Engineer: What is the target, and where does the binder sit?

Analyst: It is a Sel1 repeat family protein from an unclassified Pseudomonas, possibly just one domain. The binder, a nanobody, sits on a mostly helical surface with hydrophobic, aromatic and acidic side chains. All structures and binding outcomes here are computed predictions, not measurements.

Engineer: The target sequence is: MKASAENGYPLAMMGLAAIMIEKNDLASFRNWNEKAADSSYVEGVFGYASYIGEENSKYGFAFDPIKSYALLSNLLELNGGGNVVRDVNDTLPDIEKNMSKEHIEKAKELAKAWKANHPPLSFFPDKLGY

The starting binder, numbered sequentially rather than by an antibody scheme, is: QVQLQESGGGLVQAGGSLRLSCAGSGRLSRFYSIAWFRQAPGKEREFVSSITTLGDSTVYRDSVKGRFTIARDNAANAVYLQMNSLKPEDTAVYYCAASYIRFVPDYWGQGTQVTVSS

Modelled complex:
Amino acid sequence: MKASAENGYPLAMMGLAAIMIEKNDLASFRNWNEKAADSSYVEGVFGYASYIGEENSKYGFAFDPIKSYALLSNLLELNGGGNVVRDVNDTLPDIEKNMSKEHIEKAKELAKAWKANHPPLSFFPDKLGY
Amino acid sequence: QVQLQESGGGLVQAGGSLRLSCAGSGRLSRFYSIAWFRQAPGKEREFVSSITTLGDSTVYRDSVKGRFTIARDNAANAVYLQMNSLKPEDTAVYYCAASYIRFVPDYWGQGTQVTVSS
Repeated sequence: MKASAENGYPLAMMGLAAIMIEKNDLASFRNWNEKAADSSYVEGVFGYASYIGEENSKYGFAFDPIKSYALLSNLLELNGGGNVVRDVNDTLPDIEKNMSKEHIEKAKELAKAWKANHPPLSFFPDKLGY
Repeated sequence: QVQLQESGGGLVQAGGSLRLSCAGSGRLSRFYSIAWFRQAPGKEREFVSSITTLGDSTVYRDSVKGRFTIARDNAANAVYLQMNSLKPEDTAVYYCAASYIRFVPDYWGQGTQVTVSS
């Protein structure tokens, strides 16, 4: 498959996200990011989990730390994603400090349900060292 | 809230070197990408270099390739921009930016001035 128009979809989607922010179309940006996460693109999952894990998001994401933890923990299962796995492992303990044991267990259940209902994790096709 | 602070700027003669540092009040590893931008007087802010968590993948503006090197040090919680063979056209305020998604800077530093005299 060439890096032409078809391989340009993920790059075009990233360009659209930047345009939405530039035009202050935050509703479209939130929807774009959620859909990228639903498609299990690693950068989409990472971004969405990070935004919903912040209180008072400047992009208007609803704060959901249980879901944030769940989605980040699923990234630990990446094969060949070494630096992403390392960085997630560095971050999760800080998040856990602000969660009860009950919320952590709920996040683990949610992580399992998410994996069962979504495609396997994948990277955008154009990760050629940019 | 994460606050970013650049340091290492200054006045240097053409051909000289500077190392810029970007430090964060929180873990920089929480971000998918850390990037350097610069803005010269009367010009738009422009991309210089970035580094991502994915394989410590790096990108450089063509005009700085081979002269500038970006590196991440998670233990020091910092990102560095080593600038060698500096030219007067490199004169600008340099900003670091942190992103959860590439091309979407979520946080910006205050900037550090780099001035390259001929």

Each variant is compared with the best design so far, the parent sequence. Is changing binder Ile101 to Phe and Val104 to Ala an upgrade?

Analyst: No, a predicted downgrade. In CDR3, Ile101 rests against target Met14, Trp32, Gly47 and Tyr51, and Val104 against Ile21, Phe29 and Tyr59. Phe101 keeps Met14 and Tyr51 and reaches Ala17, Ala18 and Phe29, but Ala104 makes no lasting contact and the binder shifts. This hydrophobic patch may fit the original pair better, though either substitution could be responsible.

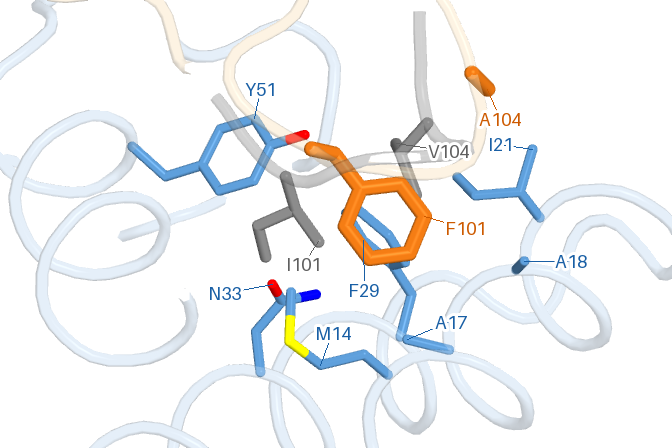
Ile101 to Phe and Val104 to Ala near target Met14, Ile21, Phe29 and Tyr51, with old side chains gray, new ones orange and target residues blue. In every panel, a dashed line is a polar contact in that particular model; some don't hold up in repeat predictions, and the text doesn't count them.

Engineer: Characterise the effect of Asp56 to Ser with Arg102 to Tyr.

Analyst: Very unfavourable: predicted binding suffers badly. In the parent sequence, CDR2's Asp56 hydrogen-bonds to target Asn83, and CDR3's Arg102 forms a salt bridge and a backbone hydrogen bond with target Glu43. The variant has no reliable placement. Removing a positive charge beside that acid may contribute, but the two substitutions cannot be separated.

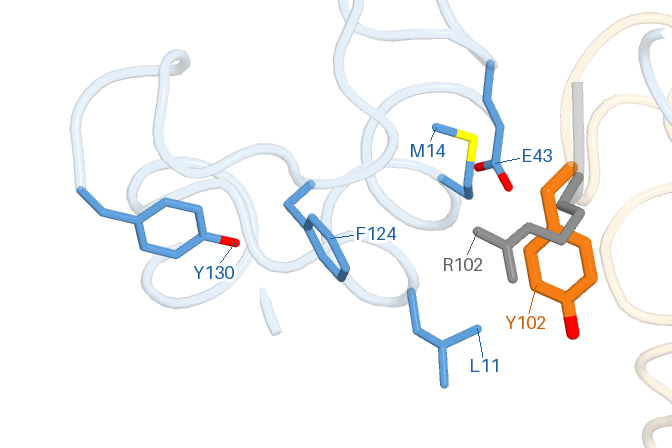
Arg102 to Tyr near target Leu11, Met14 and Glu43.

Engineer: Tell me whether Phe31 to Arg affects binding.

Analyst: It seems to: predicted binding weakens sharply. Phe31, in CDR1, only grazes target Phe46, yet with arginine the model cannot settle on a pose. So little contact doesn't explain the loss; perhaps the ring supports the loop's own shape.

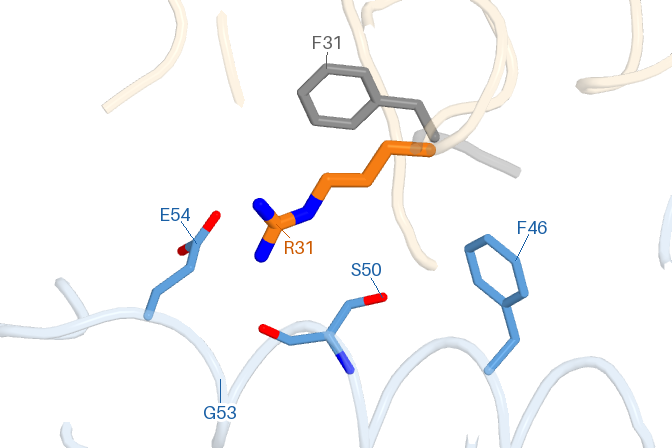
Phe31 to Arg, laid onto the earlier design's pose, near target Phe46, Ser50 and Glu54.

Engineer: Do Ser29 to Gln and Leu54 to Phe make this a better binder?

Analyst: Yes, a much better one in the prediction, and it becomes the parent sequence. In CDR1, Ser29 just leans on target Asp87, whereas the longer Gln29 lies against both Asp87 and Asp90 and hydrogen-bonds to each. In CDR2, Leu54 touches target Val84 and Phe123, while Phe54 packs against Val42, Glu43, Phe46 and Val84. An amide donor plausibly suits the acids and a ring the largely nonpolar patch, but this variant cannot apportion the credit.

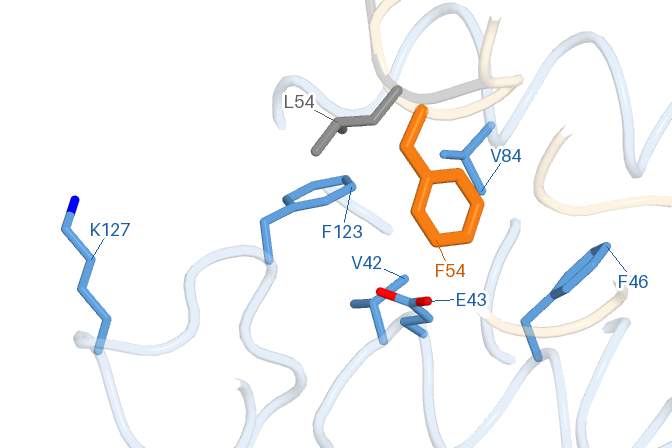
Leu54 to Phe among target Val42, Glu43, Phe46, Val84 and Phe123.

Engineer: Is Phe31 to Ala with Tyr107 to Ser predicted to improve on the parent sequence?

Analyst: No, it is a large step backward, with no dependable pose. It removes the ring that brushes target Phe46, along with the CDR3 tyrosine that hydrogen-bonds to target Glu54, an acid serine is probably too short to reach. Both replacements of Phe31 accompany large losses, though here Tyr107 may matter too.

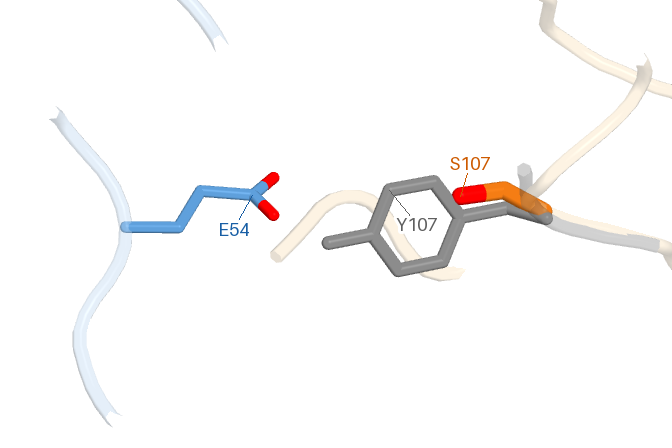
Tyr107 to Ser, laid onto the earlier design's pose, beside target Glu54.

Engineer: Is Thr53 to Ser with Asp56 to Arg an upgrade?

Analyst: Yes, a predicted upgrade, and both CDR2 substitutions are carried forward. Thr53 rests on target Asp87, whereas Ser53 hydrogen-bonds to it. Arg56 trades aspartate's hydrogen bond to target Asn83 for packing against it, and sits near target Arg86, a like charge. The new bond to Asp87 may outweigh that repulsion, but neither substitution is tested alone.

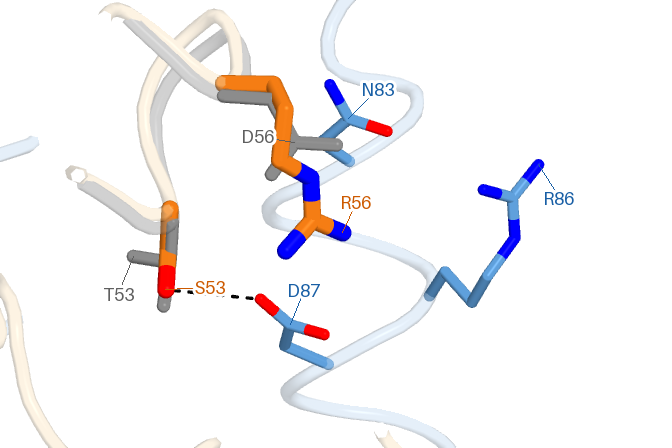
Thr53 to Ser and Asp56 to Arg beside target Asn83, Arg86 and Asp87.

Engineer: Characterise the effect of Gly55 to Ser.

Analyst: Unfavourable: modelled binding suffers. Either residue makes only glancing contact with target Asn83. Elsewhere, binder Arg56 gains a hydrogen bond to Asn83, while binder Arg27 loses its packing on target Asp94. The contacts give no clear cause; CDR2 may need glycine's backbone freedom here.

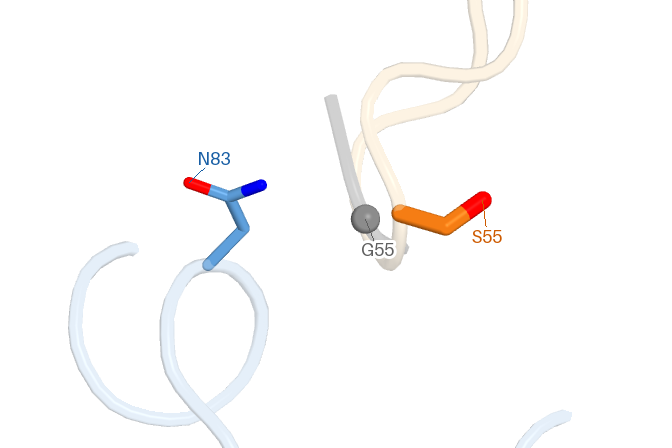
Gly55 to Ser beside target Asn83.

Engineer: Tell me whether returning Phe54 to Leu affects binding.

Analyst: It seems to: binding is predicted to weaken. Phe54 in this parent sequence contacts target Val42, Glu43, Phe46, Val84 and Phe123, and leucine keeps only Phe123. Binder Arg102 regains a backbone hydrogen bond to Glu43, which does not make up the difference. This isolates a benefit from phenylalanine, probably because its broad ring covers the patch better.

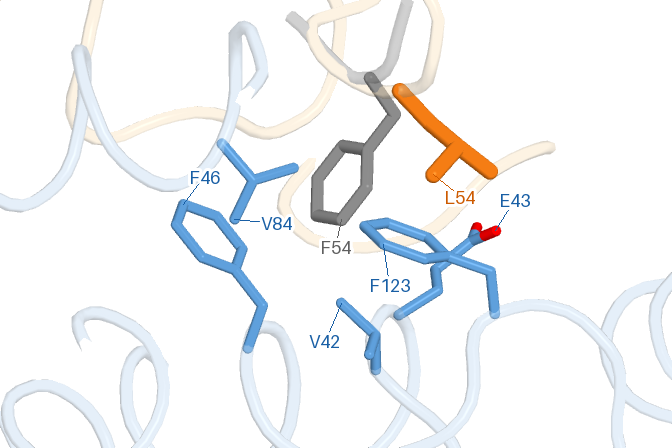
Phe54 to Leu among target Val42, Glu43, Phe46, Val84 and Phe123.

Engineer: Do Arg30 to Leu and Tyr100 to Leu make this a better binder?

Analyst: No, a far worse one by prediction, with no trustworthy placement. In the parent sequence, CDR1's Arg30 forms a salt bridge with target Glu54. CDR3's Tyr100 hydrogen-bonds to the same acid and lies against it, Ser50 and Tyr51. Leucine offers neither charge nor hydroxyl, so Glu54 presumably loses both partners at once.

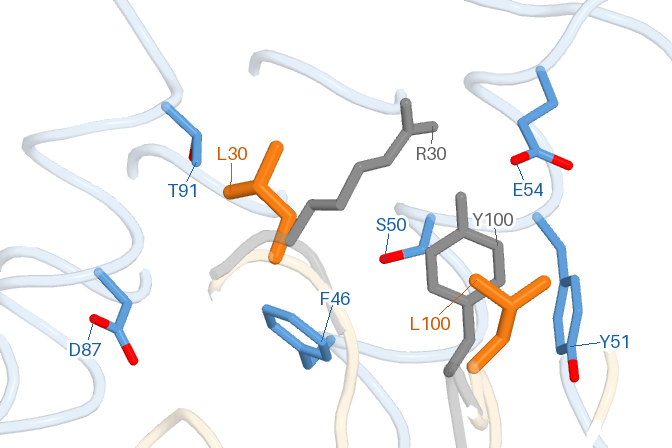
Tyr100 to Leu and Arg30 to Leu, laid onto the earlier design's pose, near target Ser50, Tyr51 and Glu54.

Engineer: Is Arg27 to Phe with Tyr100 to Ala predicted to improve on the parent sequence?

Analyst: No, it is a long step backward, and the pose becomes uncertain. CDR1's Arg27 runs along target Asp90, Thr91 and Asp94, hydrogen-bonding to the Asp90 backbone and pairing with Asp94's charge. Phenylalanine's side chain can do neither, and alanine lacks Tyr100's ring and hydroxyl. Either loss could account for it.

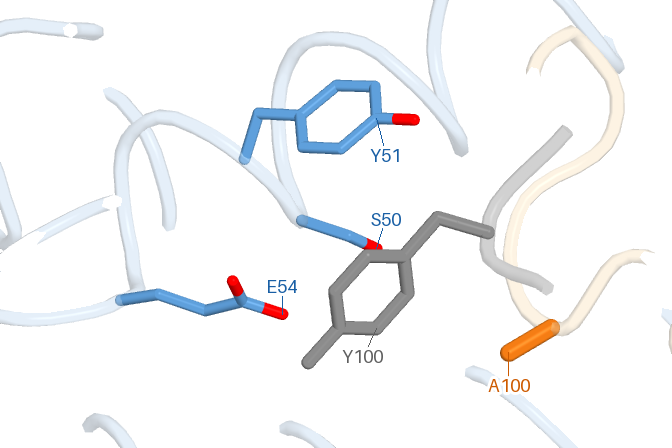
Tyr100 to Ala near target Ser50, Tyr51 and Glu54.

Engineer: Is Phe54 to Tyr with Tyr100 to Asn an upgrade?

Analyst: No, a severe predicted downgrade, without a credible pose. Tyrosine adds a hydroxyl to the ring lying by target Val42, Phe46 and Val84, while asparagine is polar but probably too small to replace Tyr100 against target Ser50, Tyr51 and Glu54. Every variant lacking Tyr100 fares badly, suggesting it matters, although each carries a second substitution.

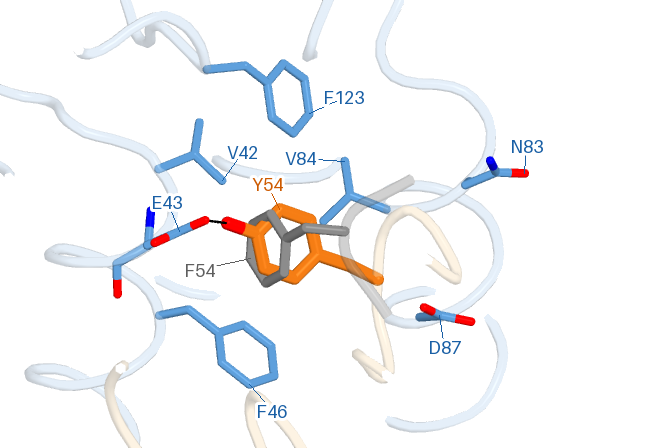
Phe54 to Tyr among target Val42, Glu43, Phe46, Val84 and Phe123.

Engineer: Characterise the effect of Tyr32 to Arg with Phe54 to Trp.

Analyst: Strongly unfavourable for predicted binding. CDR1's Tyr32 packs against target Glu43 and Phe46; Arg32 keeps Phe46, reaches Val84 and forms salt bridges with Glu43 and Asp87. Trp54, however, leaves phenylalanine's patch for target Arg86, perhaps because it is too bulky. Binder Arg30 also takes over target Asp94 from Arg27. The added salt bridges apparently cannot offset this rearrangement.

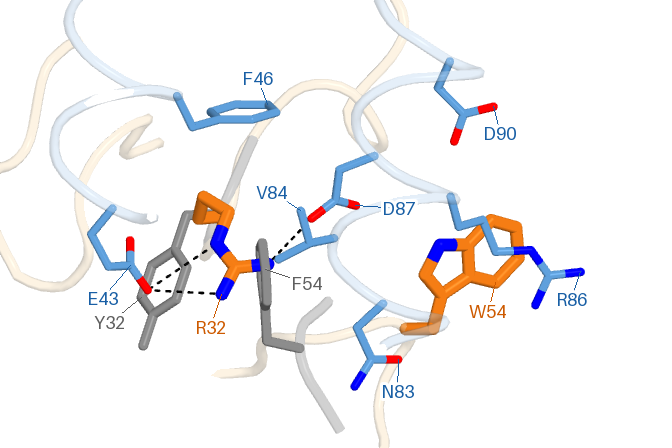
Phe54 to Trp and Tyr32 to Arg, with the old binder laid onto the new pose, near target Glu43, Phe46, Arg86 and Asp87.

Engineer: Tell me whether Arg102 to His affects binding.

Analyst: It seems to: computed binding weakens. Arg102 here touches target Leu11 and forms a salt bridge with Glu43. His102 touches target Tyr9 instead and holds Glu43 only through a backbone hydrogen bond, while binder Val104 loses its contact with target Ala18. A shorter, mostly neutral ring may suit this spot less than a flexible, positive side chain.

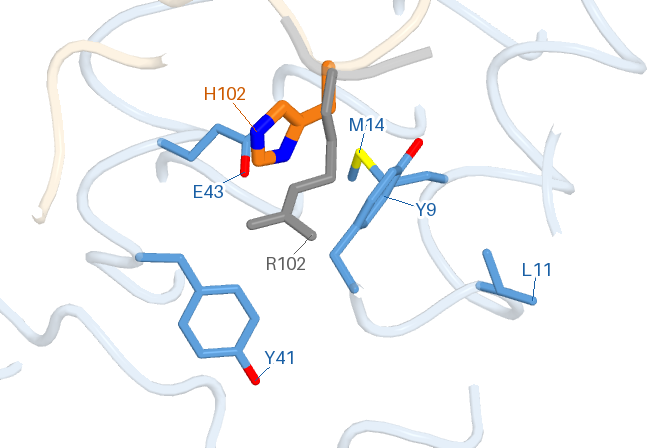
Arg102 to His near target Tyr9, Leu11 and Glu43.

Engineer: Do Tyr32 to Lys and Phe103 to Thr make this a better binder?

Analyst: No, the prediction is for a much worse one. Lys32 gains a salt bridge with target Glu43 but gives up tyrosine's contact with Phe46. In CDR3, Phe103 rests on target Gly15 and Ala18, whereas Thr103 scarcely reaches Met14 and Ala18. Binder Arg30 again replaces Arg27 at target Asp94. Lost aromatic packing may be the cause, at either position or both.

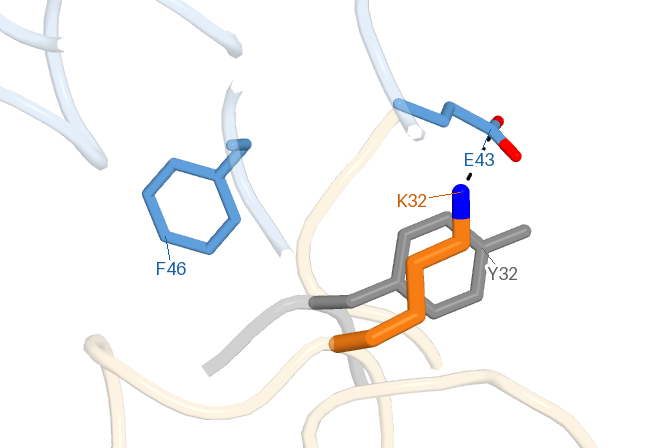
Tyr32 to Lys beside target Glu43 and Phe46.

Engineer: Is Gly55 to Thr predicted to improve on the parent sequence?

Analyst: No, it is a major step backward. Where glycine merely skims target Asn83, threonine hydrogen-bonds to target Asp126, but the binder's framework Arg72 loses its salt bridge with target Asp87. Serine is also predicted to hurt here, so a side chain may strain the loop, and a branched one more so.

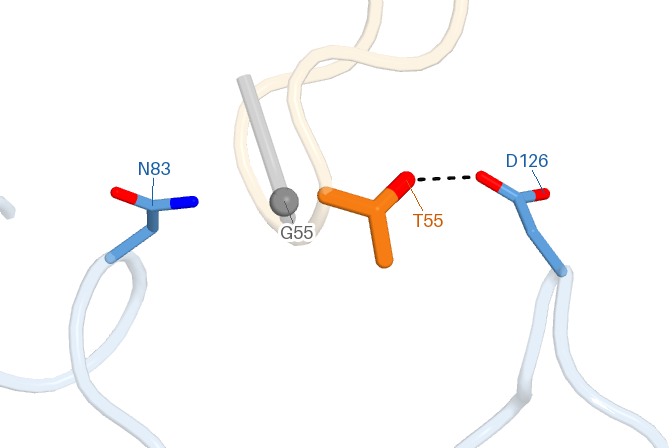
Gly55 to Thr near target Asn83 and Asp126.

Engineer: Is Arg102 to Lys an upgrade?

Analyst: Yes, a predicted upgrade, and it is kept. Lys102 has no persistent target contact, giving up arginine's packing on Leu11 and salt bridge with Glu43. Meanwhile binder Tyr32 gains a hydrogen bond to Glu43, and Ser53 settles against target Asn83 and Val84, though Phe54 leaves Phe123. The benefit looks indirect: lysine may keep a helpful positive charge nearby while freeing Glu43 for Tyr32.

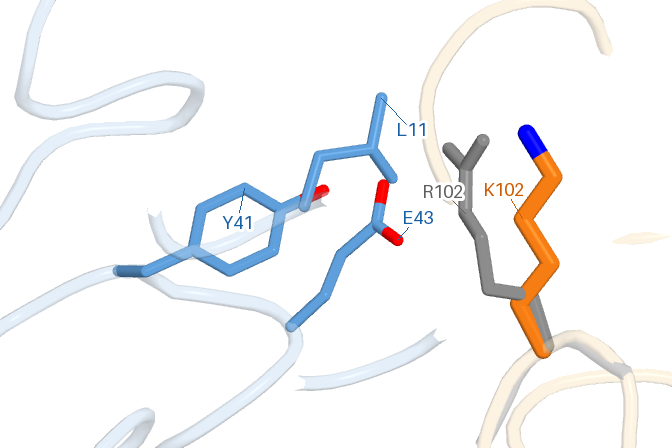
Arg102 to Lys near target Leu11, Tyr41 and Glu43.

Engineer: Which design is best overall?

Analyst: The one carrying Ser29 to Gln, Thr53 to Ser, Leu54 to Phe, Asp56 to Arg and Arg102 to Lys. It is predicted to bind far better than the start, with a confidently modelled interface. Its sequence is: QVQLQESGGGLVQAGGSLRLSCAGSGRLQRFYSIAWFRQAPGKEREFVSSITSFGRSTVYRDSVKGRFTIARDNAANAVYLQMNSLKPEDTAVYYCAASYIKFVPDYWGQGTQVTVSS

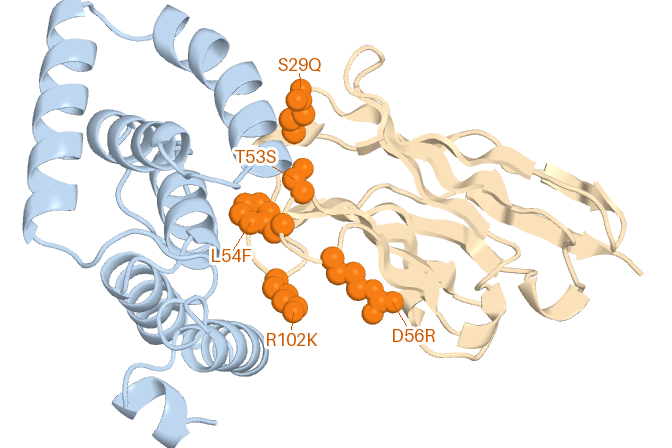
The whole final complex, with the target pale blue, the binder pale orange and side chains that differ from the start as orange spheres.

Engineer: What does this target want from a binder?

Analyst: The predictions favour hydrogen-bond donors and positive charges along the target's acidic helix: binder Arg27 at Asp94, Gln29 at Asp87 and Asp90, and Ser53 and Arg72 at Asp87. They favour aromatic packing around target Phe46, from Tyr32 and especially Phe54, which outperforms leucine. In CDR3, the best design sets Tyr100 and Tyr107 against target Glu54, Asp106 against Tyr51 and Tyr59, and hydrophobic Ile101 and Val104 against the patch around Met14, Ala18 and Phe29. At binder position 102, lysine is preferred to arginine, and arginine to histidine.

The predictions argue against replacing Gly55 or Phe31, though both hardly touch the target. They also discourage removing Tyr100, enlarging Phe54 or trading Tyr32's ring for a charge, but those lessons come from paired substitutions and are less certain.